The starting design is a nanobody, numbered sequentially along its chain, directed at the putative HNH nuclease YajD.

Target sequence: MPTINKPKRKKPKTNNQYDSERRRIYNSERWRSLRLRKFAANPLCEVCEEKGLTVPAEDIHHIKSFMGTDDRVTRNQLAYDMENLMSLCKRCHQIEHNKL

Starting nanobody: QVQLQESGGGLVQAGGSLRLSCAASGNPFGELFMGWYRQAPGKERELVAGIIDNGYLLYADSVKGRFTISRDNAKNTVYLQMNSLKPEDTAVYYCAVFKERDGSGFSIYAYWGQGTQVTVSS

Modelled complex:
Amino acid sequence: MPTINKPKRKKPKTNNQYDSERRRIYNSERWRSLRLRKFAANPLCEVCEEKGLTVPAEDIHHIKSFMGTDDRVTRNQLAYDMENLMSLCKRCHQIEHNKL
Amino acid sequence: QVQLQESGGGLVQAGGSLRLSCAASGNPFGELFMGWYRQAPGKERELVAGIIDNGYLLYADSVKGRFTISRDNAKNTVYLQMNSLKPEDTAVYYCAVFKERDGSGFSIYAYWGQGTQVTVSS
């Protein structure tokens, strides 16, 4: 069998490593403070507000997923960027997930 | 699961004062935020003042120095003392409580009062 060019990058993360990194972000005090700040600033679904509807937000959504990179510095920048957040109701949050 | 009872709204002359109260009943634990929003006709609902779970106070810039938020933990009641009222403060004021929704890390429940009208005349 020919020798393949193995990726020089880190091994792909397992599901346990994926979940561990995701939980690290969501359990951090930095995230908890930022999430609450964003929710307090935008307590209604931002998509529904654009349509003239008053619908409570339920989720703080990352516009660009922080799990789309293996680089921890970039991951933290995406996770903790106030401008990378939306307040959404569950329906709109599901719709945003389906666009990925 | 959380019920909110607002009181203290009404009509007042510019320069006057009002005190709003909001009593929360039901499940009192896990509160992240308790505070006040307001909405004037044709405008978006905006934060006025709140108390977060670590005790820090939040105020809109437009009300700093005029409004004071406080909480009686024994009664699970938040108060908004509104001094030096202006016609621009005219709005429906809503009490809000935010709680952790689940273990996801990104979900929050917001509970809202029915609102109380504050009208500030010239």
């Amino acid at each position: 069998m020919p020798t393949i060019n193995k990726p020089k990058r880190k091994k792909p993360k397992t599901n346990n490593q994926y979940d561990s990194e995701r939980r690290r972000i969501y359990n951090s005090e930095r995230w908890r403070s930022l999430r609450l700040r964003k929710f307090a600033a935008n307590p209604l679904c931002e998509v529904c507000e654009e349509k003239g509807l008053t619908v409570p937000a339920e989720d703080i959504h990352h516009i660009k997923s922080f799990m789309g990179t293996d680089d921890r510095v970039t991951r933290n920048q995406l996770a903790y960027d106030m401008e990378n957040l939306m307040s959404l109701c569950k329906r709109c949050h599901q719709i945003e997930h389906n666009k990925l | 699961q959380v019920q909110l009872q607002e009181s203290g709204g009404g009509l007042v002359q510019a320069g006057g004062s009002l005190r709003l109260s909001c009593a929360a009943s039901g499940n009192p634990f896990g509160e992240l935020f308790m505070g006040w929003y307001r909405q004037a006709p044709g405008k978006e609902r905006e934060l006025v003042a709140g108390i977060i779970d670590n005790g820090y106070l939040l105020y809109a810039d437009s009300v700093k120095g005029r409004f004071t938020i406080s909480r009686d933990n024994a009664k699970n009641t938040v108060y908004l003392q509104m001094n030096s009222l202006k016609p621009e403060d005219t709005a429906v004021y809503y009490c809000a409580v935010f709680k952790e929704r689940d273990g996801s890390g990104f979900s929050i429940y917001a509970y809202w009062g029915q609102g109380t009208q504050v009208t500030v005349s010239s």

Most contacts come from CDR3. The binder's Phe106 and Ile108 pair backbones with the target's Ile60 and Glu58, and Ser107 between them hydrogen-bonds to target Asp59 and Lys90. Binder Glu100 and Arg101 form salt bridges with target Arg35 and Glu58, respectively. Alongside, the binder's Leu32, Tyr37, Ile52 and Phe98 cover a helical patch formed by target Leu36, Phe39 and Ala40.

All structures and binding outcomes here are computer predictions, not measurements. Each variant is compared with the baseline, the best design up to that point.

## Variant 1: position 33

The swap p.Phe33Glu is predicted to be very harmful. The binder's Phe33, in CDR1, only grazes target Leu36, yet with glutamate the model finds no reliable binding mode. So small a contact does not explain the loss; a charge may be unwelcome beside this nonpolar patch.

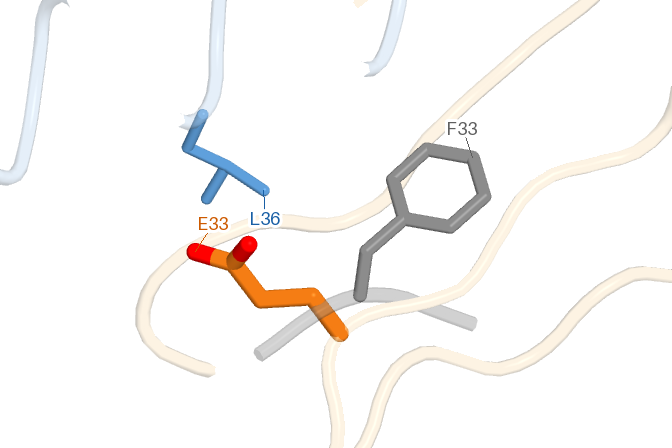
The p.Phe33Glu variant laid onto the baseline pose near target Leu36, with the old side chain gray, the new one orange and target residues blue. Dashes in these pictures mark polar contacts in a single prediction; a bond that most other predictions lack is treated as absent in the text.

## Variant 2: positions 101 and 108

Together, p.Arg101Asp/p.Ile108Lys are predicted to be severely harmful, leaving the placement uncertain. Aspartate would repel target Glu58, the former partner of binder Arg101. Lysine would bring a positive charge to where binder Ile108 rests against target Arg35 and Phe39. Either could be responsible.

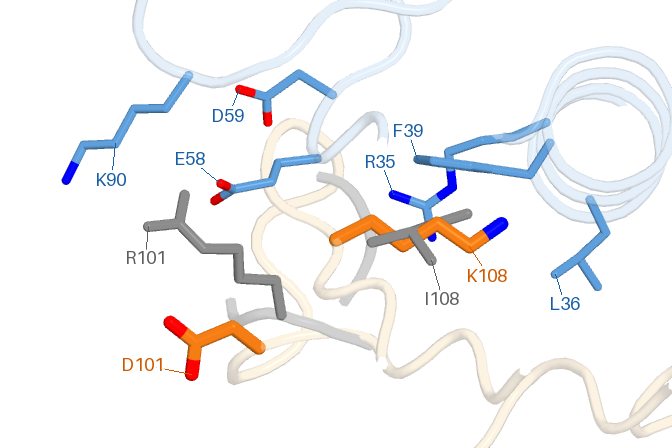
The swaps p.Arg101Asp/p.Ile108Lys, with target Arg35, Phe39, Glu58 and Lys90.

## Variant 3: positions 107 and 108

For p.Ser107Glu/p.Ile108Lys, the prediction is strongly harmful, with no dependable docking. Glutamate would put a longer, acidic side chain where binder Ser107 bonds to target Asp59 and Lys90. The recurring lysine at binder position 108 is also suspect, though neither variant isolates it.

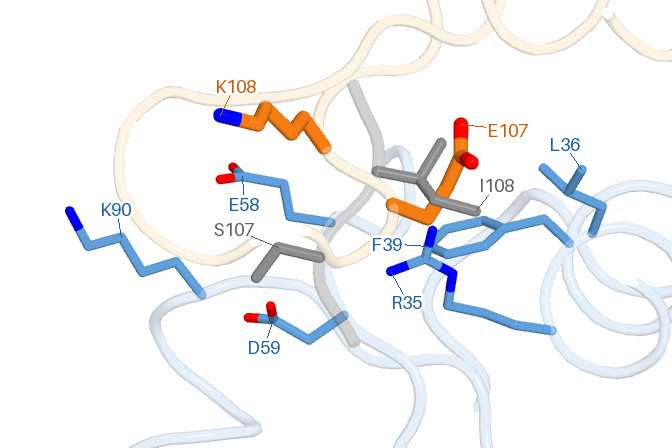
The swaps p.Ser107Glu/p.Ile108Lys, with target Arg35, Phe39, Asp59 and Lys90.

## Variant 4: four CDR3 positions

The set p.Glu100Ile/p.Gly103Arg/p.Ser104Thr/p.Ile108Leu is predicted to be very harmful, and no convincing complex emerges. Isoleucine cannot keep binder Glu100's salt bridge to target Arg35. Binder residues 103 and 104 offer their backbones to target Arg23, so bulkier side chains might distort that turn. No single swap can be blamed.

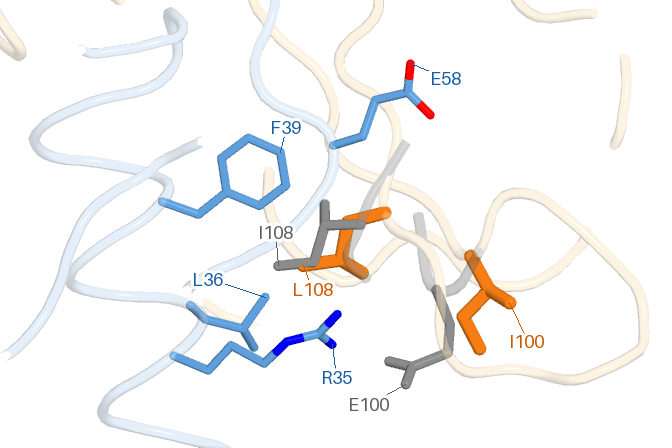
The swaps p.Glu100Ile and p.Ile108Leu, with target Arg35, Leu36, Phe39 and Glu58.

## Variant 5: position 105

On its own, p.Gly105Pro is predicted to be helpful. The binder's proline keeps glycine's backbone hydrogen bonds to target Trp31 and Arg35, and its ring now lies against target Tyr26, which binder Phe106 releases. Binder Ile108 also reaches target Leu36. Proline plausibly adds nonpolar surface while stiffening the loop in a suitable shape. This variant becomes the baseline.

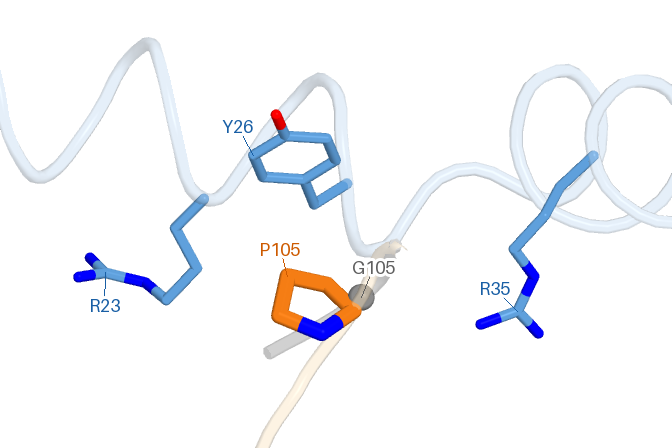
The swap p.Gly105Pro, with target Arg23, Tyr26 and Arg35.

## Variant 6: positions 105 and 107

The pair p.Pro105Glu/p.Ser107Tyr is predicted to be highly harmful. Binder Glu105 loses the contacts with target Tyr26 and Trp31, retaining a backbone bond to target Arg35. Binder Tyr107, perhaps too large, makes neither of serine's hydrogen bonds. The salt bridge from binder Glu100 also disappears.

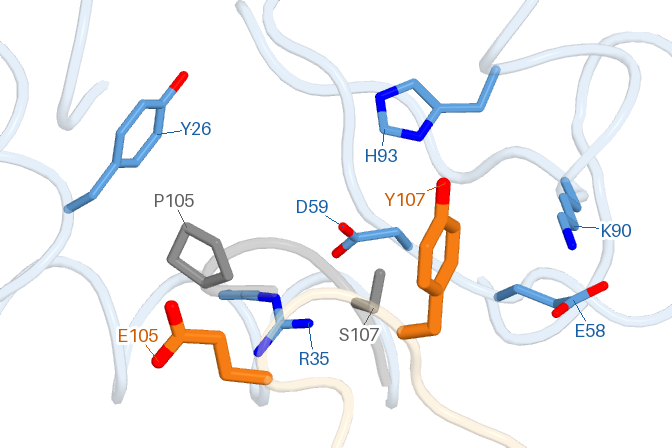
The swaps p.Pro105Glu/p.Ser107Tyr, with target Tyr26, Arg35, Asp59 and Lys90.

## Variant 7: position 107

The single swap p.Ser107Ala is predicted to be very harmful. Alanine removes only a hydroxyl, but with it go the hydrogen bonds to target Asp59 and Lys90, and binder Phe106 slips off that aspartate. Since extra bulk cannot be the cause, the hydroxyl itself appears to anchor this stretch of CDR3.

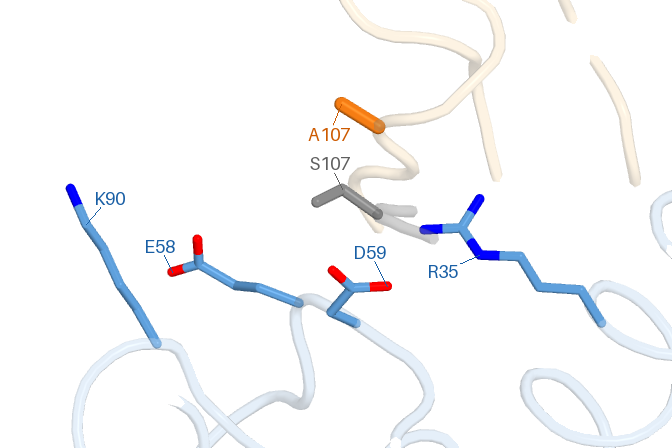
The swap p.Ser107Ala, with target Arg35, Glu58, Asp59 and Lys90.

## Variant 8: positions 98 and 108

In combination, p.Phe98Ala/p.Ile108Leu are predicted to be harmful. Binder Leu108 reproduces isoleucine's contacts, whereas binder Ala98 still touches target Phe39 but no longer reaches target Ala40. Lost cover over the nonpolar patch is the likelier cause, despite new framework contacts with target Leu44.

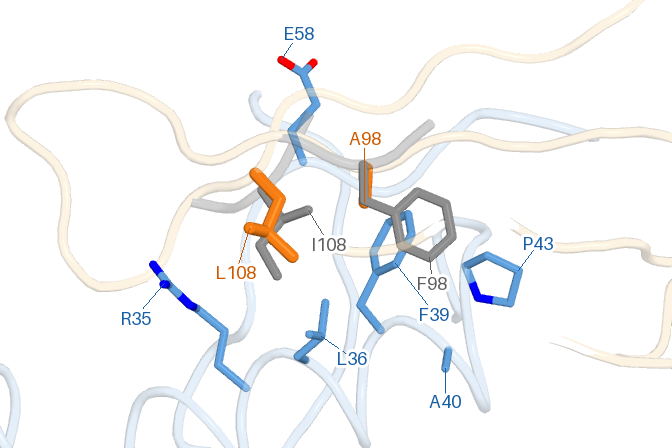
The swaps p.Phe98Ala/p.Ile108Leu, with target Leu36, Phe39, Ala40 and Pro43.

## Variant 9: CDR1 and CDR3

The prediction for p.Leu32Ala/p.Phe33Trp/p.Glu100Asp/p.Pro105Gln is harmful. Binder Ala32 nearly loses target Leu36, but binder Trp33 covers both that leucine and target Ala40. Binder Asp100 keeps the salt bridge, and binder Gln105 preserves proline's contacts while adding a hydrogen bond to target Arg22. The contacts do not account for the decline; lost loop rigidity is one possibility.

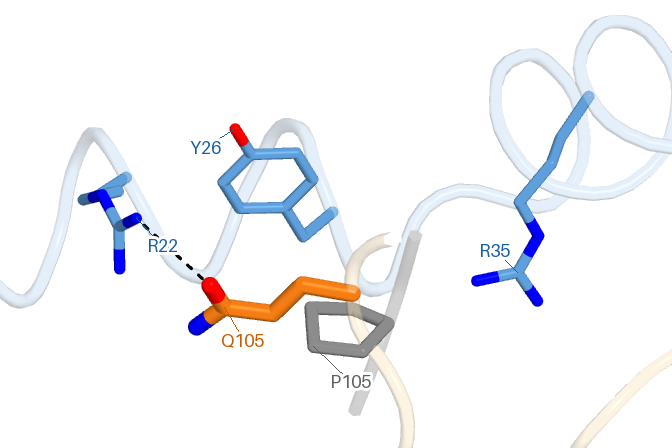
The swap p.Pro105Gln, with target Arg22, Tyr26 and Arg35.

## Variant 10: the middle of CDR3

The swaps p.Glu100Asn/p.Pro105Lys/p.Phe106Trp/p.Ser107Gly are predicted to be harmful. Binder Asn100 and Lys105 hold no lasting contacts, Trp106 gives up the backbone pairing with target Ile60, and Gly107 lacks the hydroxyl. Gains elsewhere, including a salt bridge from binder Asp53 to target Arg32, apparently fail to compensate.

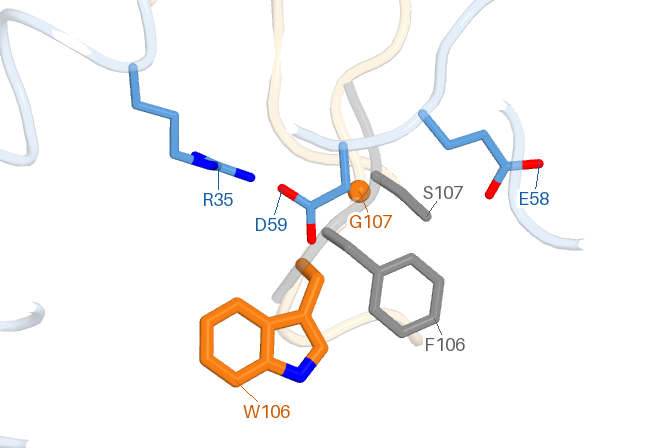
The swaps p.Phe106Trp and p.Ser107Gly, with the old binder laid onto the new pose near target Arg35, Glu58 and Asp59.

## Variant 11: positions 32, 98, 105 and 109

Taken together, p.Leu32Phe/p.Phe98Leu/p.Pro105Lys/p.Tyr109Leu are predicted to be very harmful. Binder Phe32 and Leu98 keep the nonpolar patch covered, and binder position 109 has little contact to lose. Binder Lys105, however, trades target Tyr26 and Trp31 for target Asn27, and binder Phe106 unpairs from target Ile60. The trouble seems to lie in that part of CDR3.

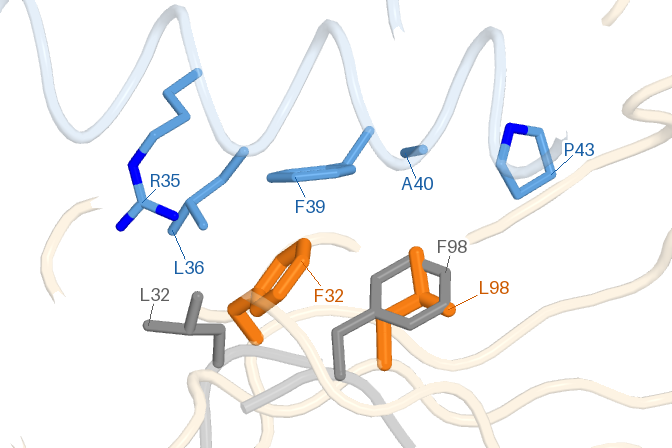
The swaps p.Leu32Phe and p.Phe98Leu, with target Leu36, Phe39, Ala40 and Pro43.

## Variant 12: positions 32 and 53

The pair p.Leu32Asp/p.Asp53Trp is predicted to be helpful. In CDR2, binder Asp53 has no stable partner, whereas tryptophan lies against target Glu29 and Arg32, whose long side chains can suit a broad aromatic ring. Binder Asp32 still touches target Leu36, and binder Ile52 gains target Arg37. The tryptophan is an appealing explanation but is not tested alone. Both swaps enter the baseline.

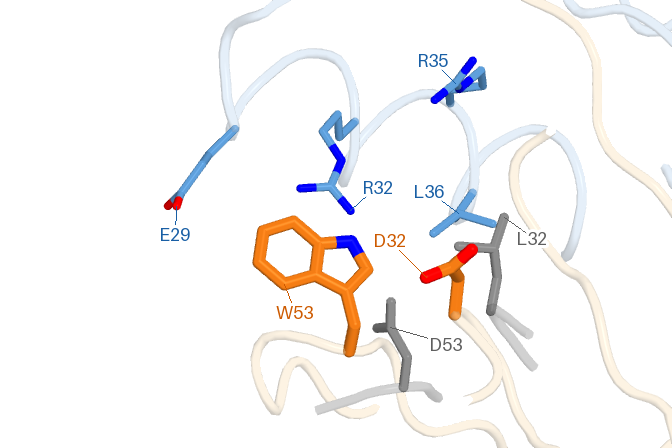
The swaps p.Leu32Asp/p.Asp53Trp, with target Glu29, Arg32, Arg35 and Leu36.

## Variant 13: position 108

By itself, p.Ile108Leu is predicted to be harmless, with essentially no change. Leucine meets the same target residues, Arg35, Leu36 and Phe39, and keeps the backbone pairing with target Glu58. The site appears to accept either isomer, which points to the accompanying swaps in variants 4 and 8. The baseline keeps isoleucine.

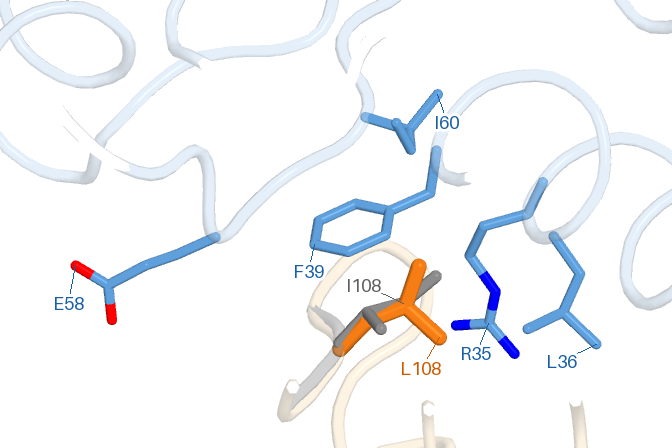
The swap p.Ile108Leu, with target Arg35, Leu36, Phe39, Glu58 and Ile60.

## Variant 14: positions 33, 56, 100 and 106

The combination p.Phe33Leu/p.Tyr56Glu/p.Glu100Asp/p.Phe106Tyr is predicted to be strongly harmful. Binder Leu33 loosens from target Ala40, Glu56 replaces packing on target Arg37 with a salt bridge, and the shorter Asp100 retains only its bridge to target Arg35. Binder Tyr106 matches phenylalanine's contacts. Binder Ile52 and Trp53 each lose a partner too, suggesting a general loosening along the helix.

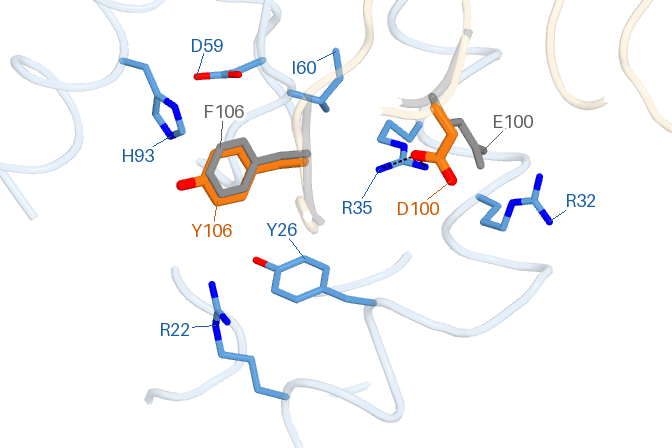
The swaps p.Glu100Asp and p.Phe106Tyr, with target Arg32, Arg35, Asp59, Ile60 and His93.

## Variant 15: CDR2 and CDR3

The set p.Ile52Val/p.Tyr56Lys/p.Pro105Lys/p.Ile108Asp is predicted to be severely harmful, yielding no trustworthy complex. Valine shortens a side chain resting on target Leu36, binder Lys56 would face target Arg37, and the proline ring is gone. Binder Asp108 would place a charge against target Leu36 and Phe39. Their separate effects are unknown.

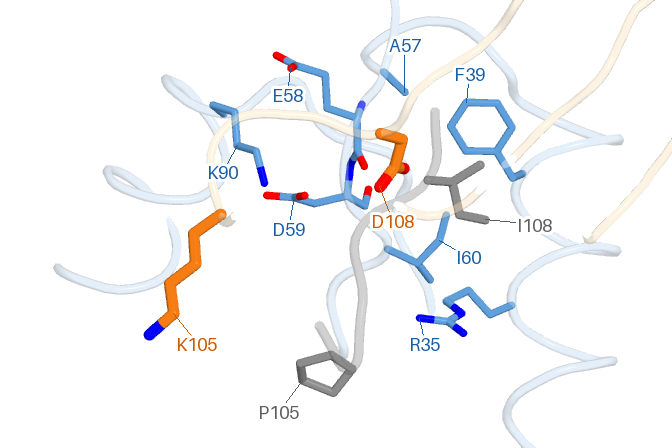
The swaps p.Pro105Lys and p.Ile108Asp, with the variant laid onto the baseline pose near target Arg35, Phe39, Glu58 and Ile60.

## Variant 16: position 31

The swap p.Glu31Asp is predicted to be harmless, leaving matters about level. Neither acid makes a persistent target contact from this CDR1 position, so shortening the side chain presumably costs little. The baseline keeps glutamate.

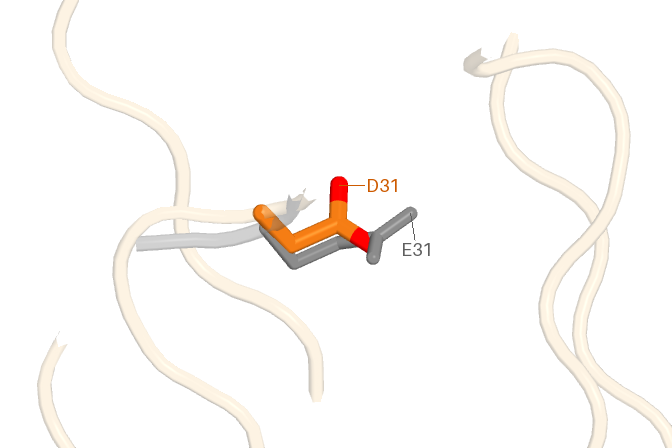
The swap p.Glu31Asp, with no target residue near enough to be drawn.

## Variant 17: positions 32, 52, 58 and 107

For p.Asp32Glu/p.Ile52Val/p.Leu58Gln/p.Ser107Leu, the prediction is very harmful. Binder Glu32 drifts from target Leu36, binder Val52 shifts from target Leu36 and Arg37 to target Ser33, and binder Gln58 meets that arginine. Binder Leu107 cannot hydrogen-bond to target Asp59 or Lys90, a loss that variant 7 suggests could suffice.

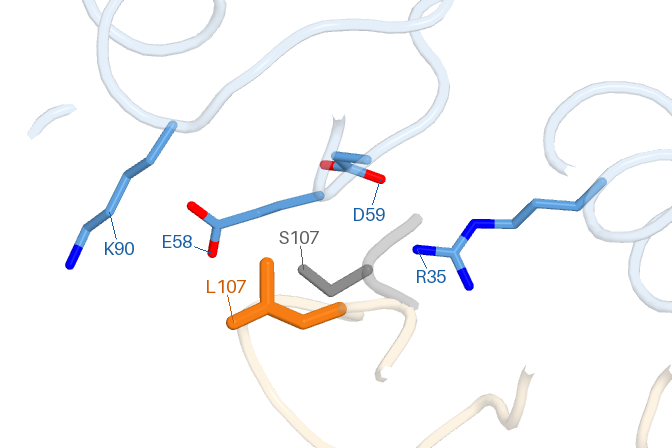
The swap p.Ser107Leu, with target Arg35, Glu58, Asp59 and Lys90.

## Variant 18: positions 100, 106, 108 and 109

The swaps p.Glu100Pro/p.Phe106Tyr/p.Ile108Leu/p.Tyr109Asp are predicted to be helpful. Binder Pro100 gives up the salt bridges to target Arg32 and Arg35 but still rests on the latter, while binder Glu31 now bridges to the former. Binder Tyr106 keeps phenylalanine's contacts, Leu108 exchanges target Arg35 for target Ile60, and Asp109 has no steady partner. A second proline may stiffen CDR3, but the credit cannot be divided. All four swaps join the baseline.

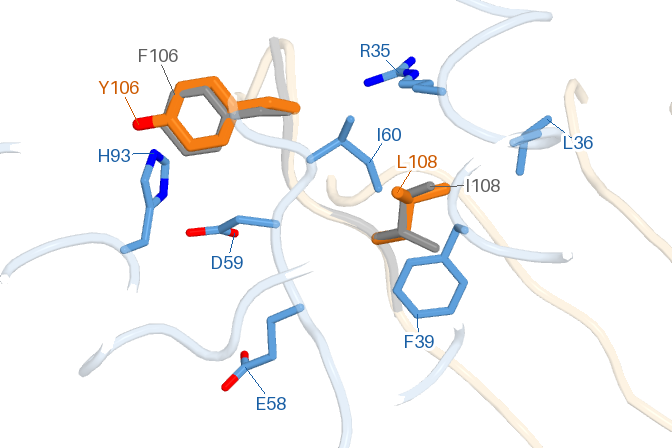
The swaps p.Phe106Tyr and p.Ile108Leu, with target Leu36, Phe39, Asp59, Ile60 and His93.

## Variant 19: positions 52, 54, 98 and 101

Jointly, p.Ile52Leu/p.Asn54Gly/p.Phe98Glu/p.Arg101His are predicted to be highly harmful, and the binder cannot be placed reliably. Leucine reshapes a contact with target Leu36 and Arg37, glycine removes the side chain that bonds to target Ser33, and histidine is a poor salt-bridge partner for target Glu58. Glutamate against target Phe39 and Ala40 looks especially costly, though it is not isolated.

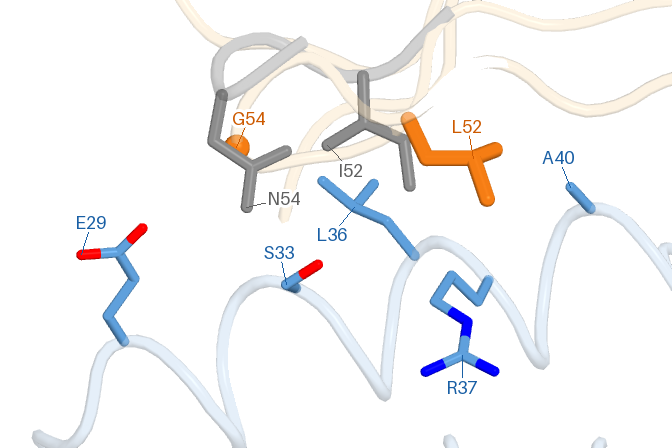
The swaps p.Ile52Leu and p.Asn54Gly, with the variant laid onto the baseline pose near target Ser33, Leu36 and Arg37.

## What the target asks of a binder

The best design is variant 18, which has a confidently modelled interface and is predicted to bind far better than the start. It carries p.Leu32Asp/p.Asp53Trp/p.Glu100Pro/p.Gly105Pro/p.Phe106Tyr/p.Ile108Leu/p.Tyr109Asp.

Final nanobody: QVQLQESGGGLVQAGGSLRLSCAASGNPFGEDFMGWYRQAPGKERELVAGIIWNGYLLYADSVKGRFTISRDNAKNTVYLQMNSLKPEDTAVYYCAVFKPRDGSPYSLDAYWGQGTQVTVSS

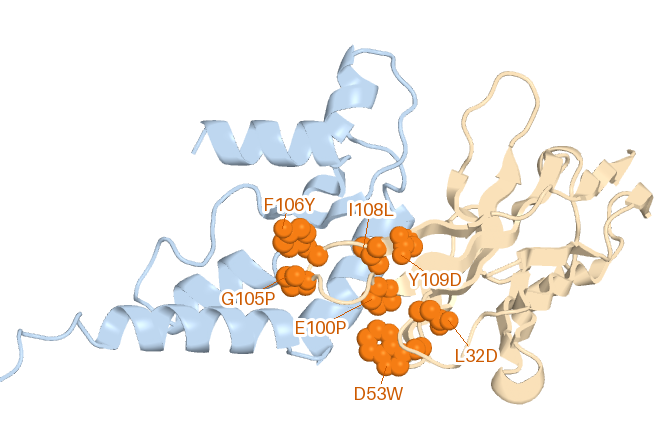
The final complex, with the target pale blue, the binder pale orange and side chains that differ from the start as orange spheres.

The predictions favor a CDR3 whose backbone pairs with the target strand at Glu58 and Ile60. On the binder, single swaps support proline at 105 against target Tyr26, serine at 107 for target Asp59 and Lys90, and isoleucine or leucine at 108. Phenylalanine or tyrosine fits binder position 106, beside target His93.

Along the target helix, the favored designs cover Leu36, Phe39 and Ala40 with the binder's Phe33, Ile52 and Phe98. Binder Trp53 against target Arg32, Pro100 against target Arg35 and Arg101 bridging to target Glu58 also belong to the best design, though their support comes only from combined swaps.

The predictions argue against removing the hydroxyl at binder position 107 or placing glutamate at 33. Less directly, they disfavor charges at binder positions 98 and 108 and the loss of Pro105. An added salt bridge does not guarantee better predicted binding when the packing around it gives way.